# Fitting a helical minibinder to a paraflagellar rod component

A surface that mixes hydrophobic side chains, acidic groups and exposed backbone poses a chemical problem: a binder must cover the nonpolar parts without depriving the polar ones of partners. This eukaryotic paraflagellar rod component presented such a surface, where helices met a sheet.

Target sequence: MSAMNLVVSITCNPPAISIFGPIKESTIDRLNETIPNSCSTTNTGNTPFALVRKEDPPRWFGELRTQFATEDIGTSTLFVAVLDVLEEEGAWKLRDSASMNHDNGKITYKFFFVRGAH

Starting minibinder, 81 residues: SVIEELEELISTLEELQRTGKVTEEELKEIVERVIKVSEKFRELKPVVENLKGYSPKDPKAAVILLLRLVEYLYRQAKAAQ

Predicted complex (target, then binder):
Amino acid sequence: MSAMNLVVSITCNPPAISIFGPIKESTIDRLNETIPNSCSTTNTGNTPFALVRKEDPPRWFGELRTQFATEDIGTSTLFVAVLDVLEEEGAWKLRDSASMNHDNGKITYKFFFVRGAH
Amino acid sequence: SVIEELEELISTLEELQRTGKVTEEELKEIVERVIKVSEKFRELKPVVENLKGYSPKDPKAAVILLLRLVEYLYRQAKAAQ
Repeated sequence: MSAMNLVVSITCNPPAISIFGPIKESTIDRLNETIPNSCSTTNTGNTPFALVRKEDPPRWFGELRTQFATEDIGTSTLFVAVLDVLEEEGAWKLRDSASMNHDNGKITYKFFFVRGAH
Repeated sequence: SVIEELEELISTLEELQRTGKVTEEELKEIVERVIKVSEKFRELKPVVENLKGYSPKDPKAAVILLLRLVEYLYRQAKAAQ
């Protein structure tokens, strides 16, 4: 039995999101709908956000650059919105998470997911 | 138990969302309860750390966001039974 792995890396603030692994485009579409509405501000409906394909390394990448520097609860709800979409749409199970503080004051959060290949 | 606390939090937050009436003090108490219960989920340490020091600025938005978080935790707790 083989398992597929997915890593979501989010560097805050403002949030920059990288997704590594075999995620489906339909799941990306759901994330694009959900992420801009997960911030703590009341005016999230017009926020441009799209995960785009990048290389070196191969990944999906998107940023919430402007007034969407998230507050503490907004950051947490962003995390669970991503987790929720991945679990519901892609059947990914969260196995672990970690954070790393950088010298410039930014924090990178990593979430590690598994899914059976069957 | 964790599941009982999450069920109580969901019920509380759903009522607050429905009425739209919540005080800053009520929200702070709810946030503290959410932090405490979420510490039981070790794979979610970054989520818990971000909640510490939270001070709600928009009570109605905070209720919506907290409910999403607690519903997620509840699903995780039920799946682990």

All structures and changes in binding described here were computed, and none was tested by experiment. At each step, a script made one or more swaps in the parent sequence, the best design up to that point. Swapped residues always belonged to the binder, and the partners they touched to the target.

## The sheet and the neighboring helices

Step 1 changed glutamate 43 to arginine, leucine 51 to lysine and arginine 68 to isoleucine. Glu43, in a loop, had rested on Leu94 and made a backbone hydrogen bond with Ser97. Leu51, in helix 3, had touched Ile73, and Arg68, in helix 4, had hydrogen-bonded to the backbone of Asn37. Predicted affinity fell sharply. The variant could not be placed reliably on the target, and no single swap could be blamed.

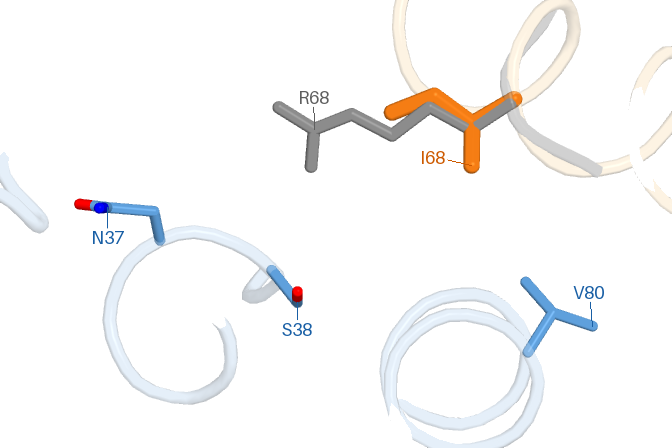
Arginine 68 to isoleucine, overlaid on the parent's pose, with the old side chain gray, the new one orange and target Asn37, Ser38 and Val80 blue. Throughout, dashed lines are the polar contacts of just the one model drawn; a bond that most other predictions lack is treated as absent in the text.

Step 2 combined proline 46 to alanine, asparagine 50 to valine and tyrosine 72 to arginine. In helix 3, Pro46 had lain against Ser97, Tyr109 and Phe111, and Asn50 had hydrogen-bonded to Tyr109. Tyr72, in helix 4, had covered Val80, Leu83 and Asp84. Computed binding was essentially unchanged, so the parent sequence stayed. Ala46 made a backbone hydrogen bond with Ser97, Val50 reached Phe79, and Arg72 formed salt bridges with Asp84 and Glu87. Contacts lost elsewhere, with target Ser76 and Ile73, may have offset these gains.

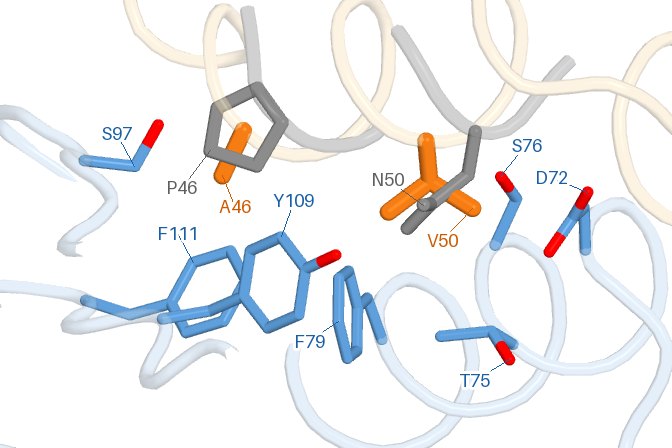
Asparagine 50 to valine and proline 46 to alanine, near target Phe79, Ser97 and Tyr109.

Step 3 changed glutamate 43 to serine, tyrosine 54 to aspartate and arginine 68 to leucine. Glu43 had met Leu94 and Ser97, the loop residue Tyr54 had touched Asp72 and Ile73, and Arg68 had reached Asn37. The variant was a far poorer predicted binder, with no dependable docking arrangement. Repulsion between the new aspartate and target Asp72 was one possible contributor.

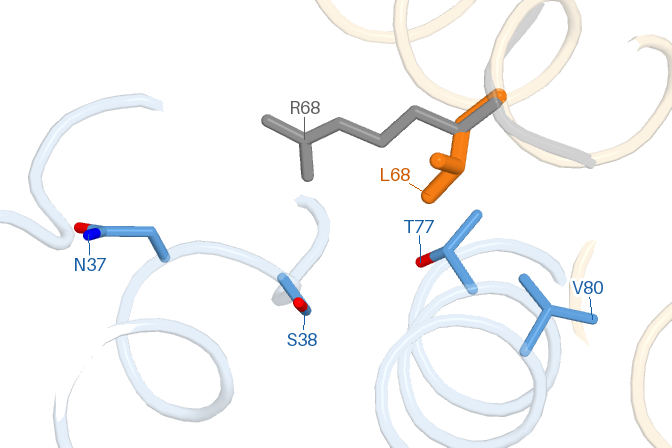
Arginine 68 to leucine, overlaid on the parent's pose beside target Asn37, Ser38, Thr77 and Val80.

Step 4 swapped leucine 73 to methionine, at a helix 4 position with no persistent target contact. Predicted affinity rose greatly, and this became the parent sequence. Met73 made no steady contact either, but binder Val47 gained Phe111 and Leu65 gained Ser76 and Val80. Meanwhile, Asn50 lost its bond to Tyr109, and Leu51 and Leu66 left Ile73. The flexible methionine may have acted indirectly, by adjusting how the binder's helices sat together.

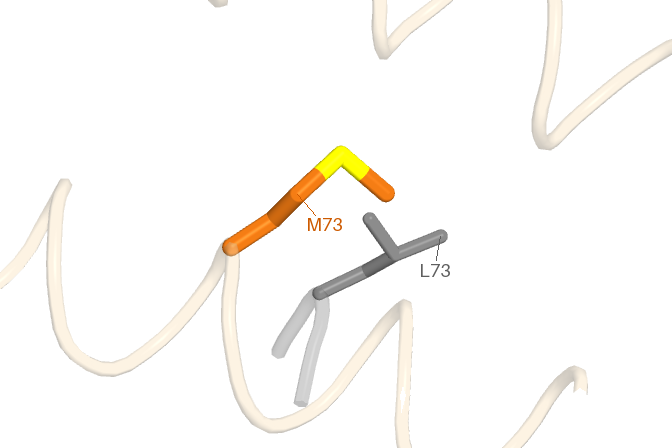
Leucine 73 to methionine, with no target residue near enough to be drawn.

## The helical face around target Ser76

Step 5 changed asparagine 50 to isoleucine, lysine 57 to arginine and leucine 65 to lysine. Asn50 had only grazed Thr75, Ser76, Phe79 and Tyr109, as the loop residue Lys57 had grazed target Glu71. Leu65, in helix 4, had sat against Ile73, Ser76, Thr77 and Val80. The modelled interface deteriorated severely, leaving no trustworthy placement. Putting a charge where leucine had covered a largely uncharged patch was a plausible cause.

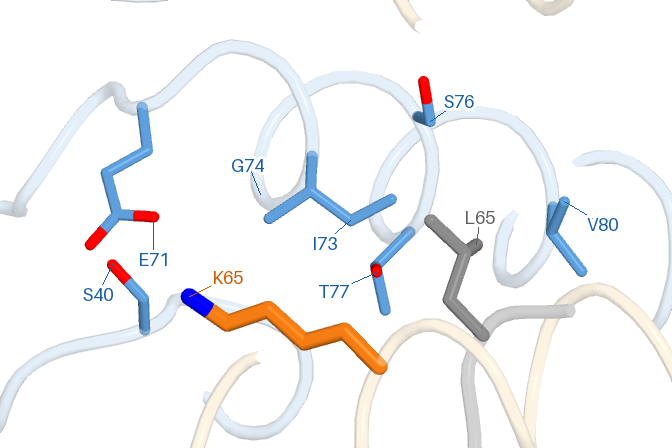
Leucine 65 to lysine, near target Ile73, Ser76, Thr77 and Val80.

Step 6 made one swap, asparagine 50 to phenylalanine, at the same loose contact with Thr75, Ser76, Phe79 and Tyr109. Computed binding went down steeply. The ring did settle against Thr75, Phe79 and Tyr109, so the contacts did not explain the loss.

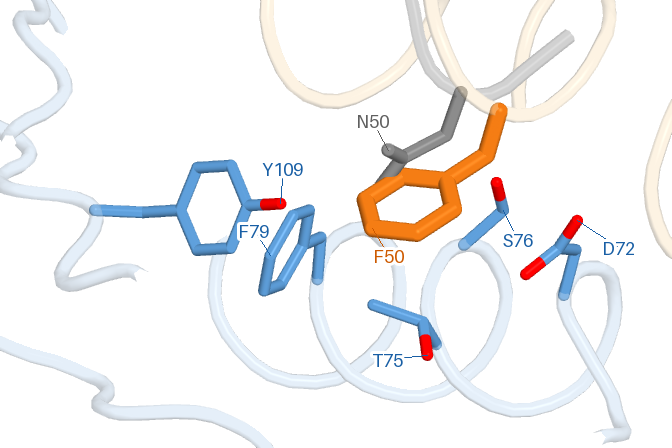
Asparagine 50 to phenylalanine, among target Thr75, Phe79 and Tyr109.

Step 7 swapped leucine 65 to valine, shortening the side chain that had spanned Ile73, Ser76, Thr77 and Val80. This was predicted to diminish binding. Val65 kept the other partners but no longer reached Val80, which binder Arg68 now contacted. Arginine was perhaps an imperfect substitute for leucine on that hydrophobic spot.

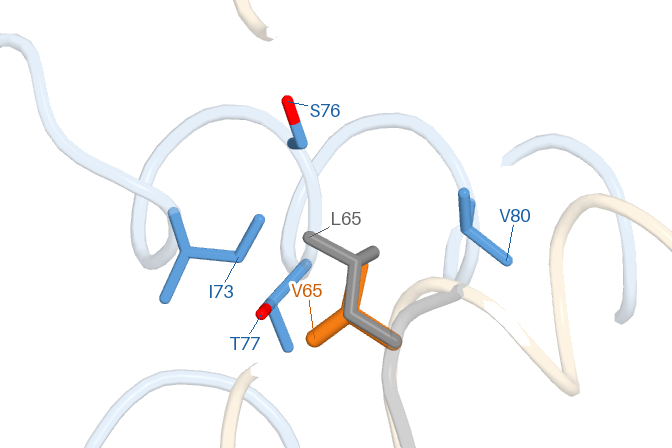
Leucine 65 to valine, opposite target Ile73, Ser76, Thr77 and Val80.

Step 8 paired asparagine 50 to valine with tyrosine 72 to asparagine. Asn50 had skimmed the patch around Phe79, and Tyr72 had leaned on Leu83. Predicted affinity fell a long way. Val50 met Asp72, Thr75, Phe79 and Tyr109, and Asn72 met Val80, but the binder shifted: its Val47 left Phe111, Leu65 left Ser76, and Arg75 lost a salt bridge with Glu87. Since Val50 had been tolerated in step 2, the short Asn72 was the likelier culprit.

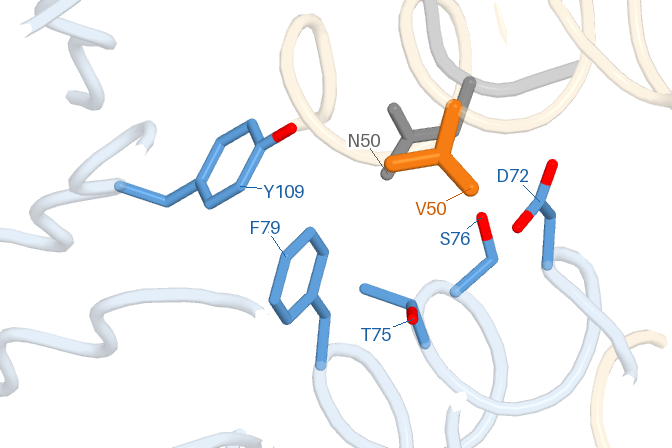
Asparagine 50 to valine, beside target Asp72, Thr75, Phe79 and Tyr109.

## The hydrophobic seam and its borders

Step 9 changed valine 47 to leucine and tyrosine 72 to alanine. Val47, in helix 3, had nestled against Phe79 and Phe111, and Tyr72 against Leu83. The result was a much poorer predicted binder whose position on the target was uncertain. Crowding at the phenylalanines, lost cover over Leu83, or both could have been responsible.

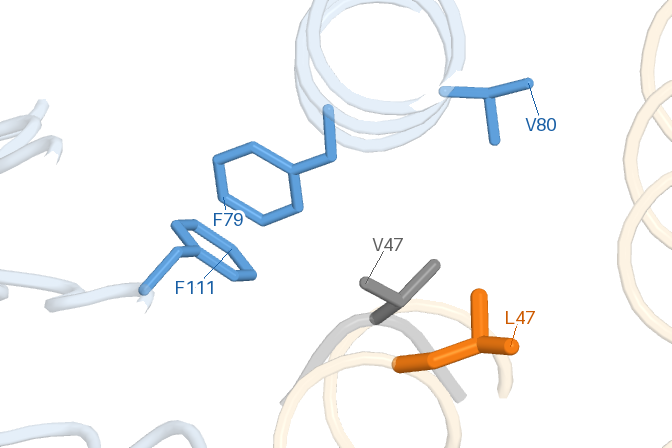
Valine 47 to leucine, overlaid on the parent's pose near target Phe79, Val80 and Phe111.

Step 10 combined proline 46 to glycine with tyrosine 72 to arginine. Pro46 had touched Ser97 and Tyr109, and Tyr72 had touched Leu83. Computed binding went down markedly. Gly46 made a backbone hydrogen bond with Ser97 but offered no packing. Arg72 kept Leu83 and paired with Asp84 and Glu87, while binder Arg75 lost Asp84, Gln76 lost Glu87 and Leu69 lost Val80. The arginine may simply have displaced its neighbors, and glycine may have loosened helix 3 despite new contacts along the target strand.

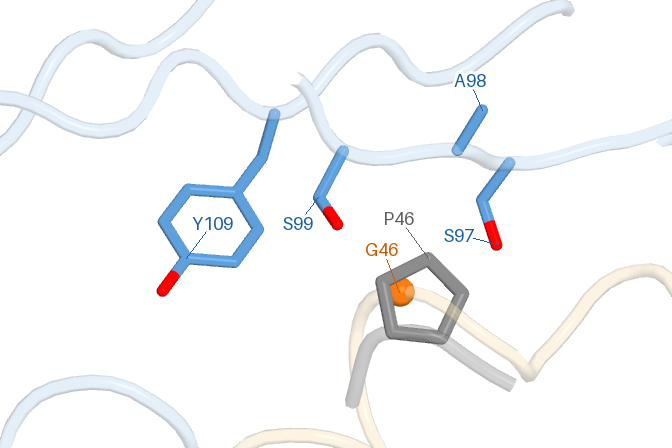
Proline 46 to glycine, beside target Ser97, Ala98, Ser99 and Tyr109.

Step 11 changed leucine 51 to phenylalanine, tyrosine 54 to histidine and leucine 69 to valine. Leu51 had brushed Ser76, Tyr54 had rested on Ile73, and Leu69, in helix 4, on Val80. The modelled interface deteriorated badly. Phe51 still only brushed Ser76, His54 lay against Asp72, and Val69 scarcely reached Val80. Thinner hydrophobic cover probably contributed.

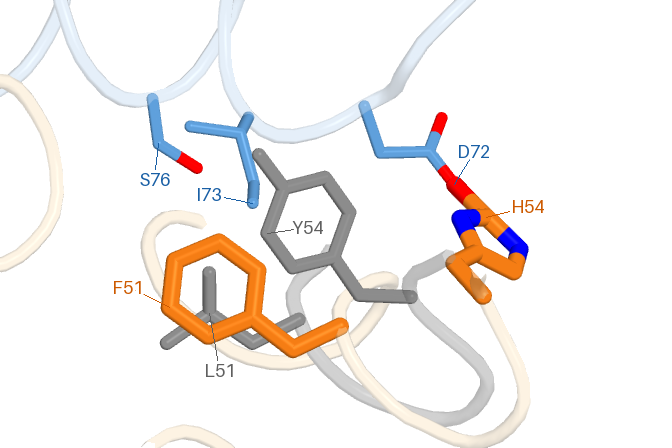
Tyrosine 54 to histidine and leucine 51 to phenylalanine, near target Asp72, Ile73 and Ser76.

Step 12 changed serine 55 to arginine, alanine 62 to leucine and leucine 65 to alanine. Ser55, in the loop, had lightly touched Asp72, and Ala62, in helix 4, Ile73. Leu65 had stretched from Ile73 to Val80. Together the swaps were predicted to diminish binding greatly. Neither Arg55 nor Leu62 found a lasting partner, and Ala65 merely grazed Thr77. A new hydrogen bond from binder Asn50 to Thr75 apparently could not replace the lost packing.

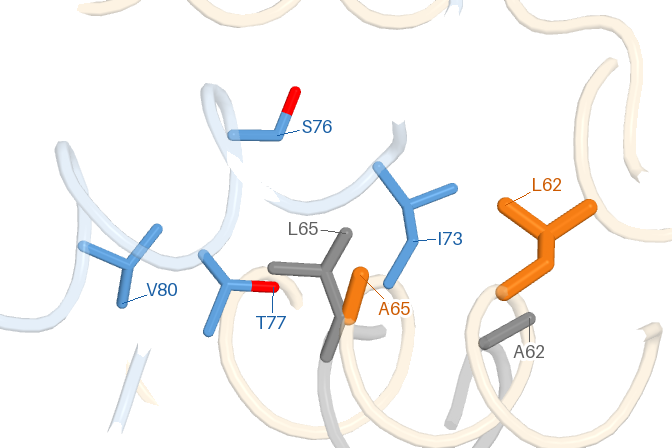
Leucine 65 to alanine and alanine 62 to leucine, opposite target Ile73, Thr77 and Val80.

Step 13 swapped arginine 68 to isoleucine alone. The arginine had made only glancing contact with Ser38, Val80 and Asp84. Predicted affinity fell drastically, and no reliable complex emerged. Such light contacts hardly explained this, although a long, positive side chain may have mattered near the acidic Asp84.

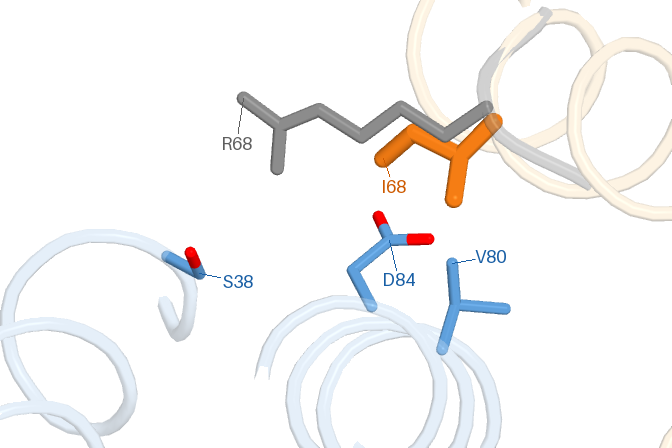
Arginine 68 to isoleucine, overlaid on the parent's pose beside target Ser38, Val80 and Asp84.

Step 14 swapped valine 47 to tryptophan at the contact with Phe79 and Phe111. Computed binding went far down, and the binder had no well-defined placement. Taken with the leucine of step 9, this suggested little room for anything larger than valine.

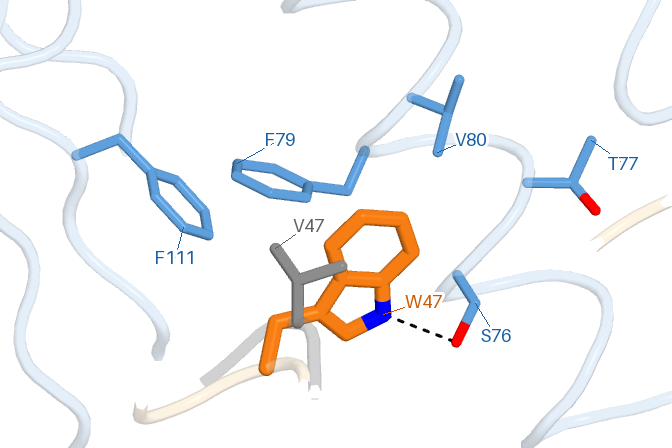
Valine 47 to tryptophan, near target Phe79, Val80 and Phe111.

## From the strand to the acidic rim

Step 15 combined proline 46 to alanine, asparagine 50 to phenylalanine and serine 55 to asparagine. Pro46 had rested on Ser97 and Tyr109, while Asn50 had skimmed the Phe79 patch and Ser55 had skimmed Asp72. The modelled interface improved, and all three swaps entered the parent sequence. Ala46 made a backbone hydrogen bond with Ser97 and also touched Ala98, Tyr109 and Phe111. Phe50 spread across Asp72, Thr75, Ser76, Phe79 and Tyr109, and Asn55 made a backbone hydrogen bond with Asp72.

Nearby, binder Glu43 bonded backbone to backbone with Ser97, Leu44 met Leu94, and Lys45 formed a salt bridge with Asp96, although some packing on target Ile73 and Val80 was lost. Because Phe50 alone had fared badly, its companions evidently mattered. Alanine may have let the binder settle along the strand in a way that accommodated the ring.

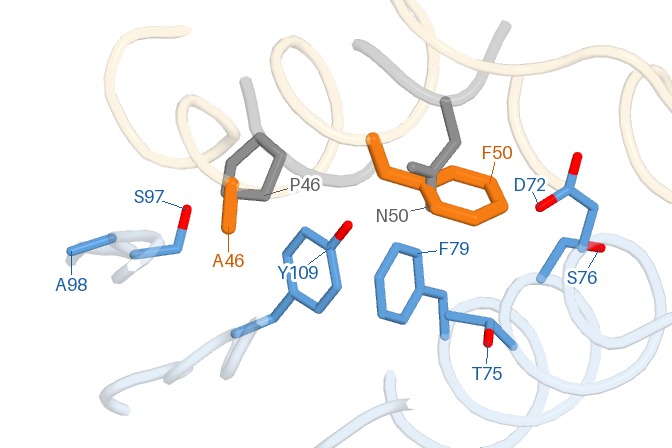
Proline 46 to alanine and asparagine 50 to phenylalanine, near target Phe79, Ser97, Ala98 and Tyr109.

Step 16 changed isoleucine 3 to glutamate and tyrosine 72 to histidine. Ile3, in helix 1, had no regular target partner, and Tyr72 had covered Leu83. This made a far poorer predicted binder. His72 hydrogen-bonded to Glu87 and touched Leu94, while binder Leu44 lost Leu94, Phe50 lost Ser76, and Asp58 replaced Leu65 on Ile73. Uncovering Leu83 may have been costly, or Glu3 may have disturbed the binder's fold.

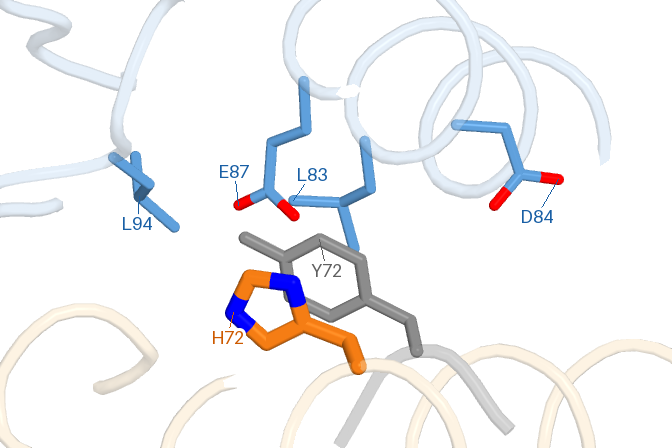
Tyrosine 72 to histidine, among target Leu83, Asp84, Glu87 and Leu94.

Step 17 paired leucine 65 to valine with glutamate 71 to lysine, both in helix 4. Leu65 had touched Ile73 and Ser76, and binder Glu71 had no sustained contact. Predicted affinity rose, and both swaps were kept. Val65 sat on Ser76 and Thr77, while Lys71 found no steady partner. Binder Tyr54 gained Ser76 and Tyr72 gained Glu87, though Val47 left Phe79. Unlike in step 7, Leu65 had already lost Val80, so shortening it perhaps cost little. Lysine may also have suited the acidic target surface from a distance, but the two effects were not separated.

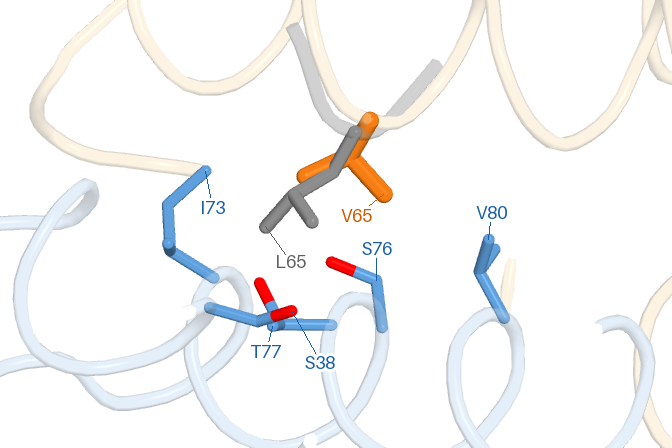
Leucine 65 to valine, near target Ile73, Ser76, Thr77 and Val80.

## The whole interface

Step 17 gave the best design, a far better predicted binder than the start. It carried Ala46, Phe50, Asn55, Val65, Lys71 and Met73.

Final sequence: SVIEELEELISTLEELQRTGKVTEEELKEIVERVIKVSEKFRELKAVVEFLKGYNPKDPKAAVIVLLRLVKYMYRQAKAAQ

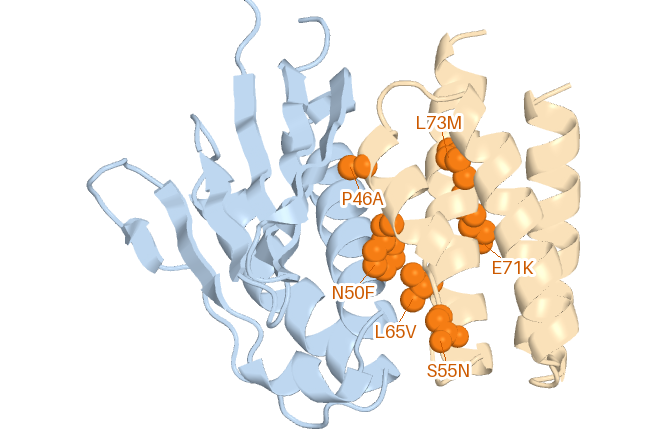
The final complex, with the target pale blue, the binder pale orange and side chains that differ from the start as orange spheres.

The predictions favored a binder whose residues 43 to 46 lay along the target strand, with backbone hydrogen bonds at Ser97 and a lysine opposite Asp96. Beside these, they favored a compact valine at 47 against Phe111, and an aromatic ring at 50 over Phe79 and Tyr109, though the ring succeeded only in the company of Ala46 and Asn55. Binder Tyr54 and Asn55 held the area around target Asp72, and position 65 suited a medium-sized hydrophobic side chain, leucine or valine according to context.

At the acidic rim, the favored arrangement put binder Arg68 and Arg75 opposite target Asp84, Arg75 and Gln76 opposite Glu87, and a large residue, Tyr72, over Leu83. Methionine at binder position 73 raised predicted affinity without steady target contact. The predictions argued against enlarging Val47 or making position 68 hydrophobic. Less directly, because the evidence came from combined swaps, they also disfavored glycine at 46, aspartate at 54, lysine or alanine at 65, and smaller side chains at 72.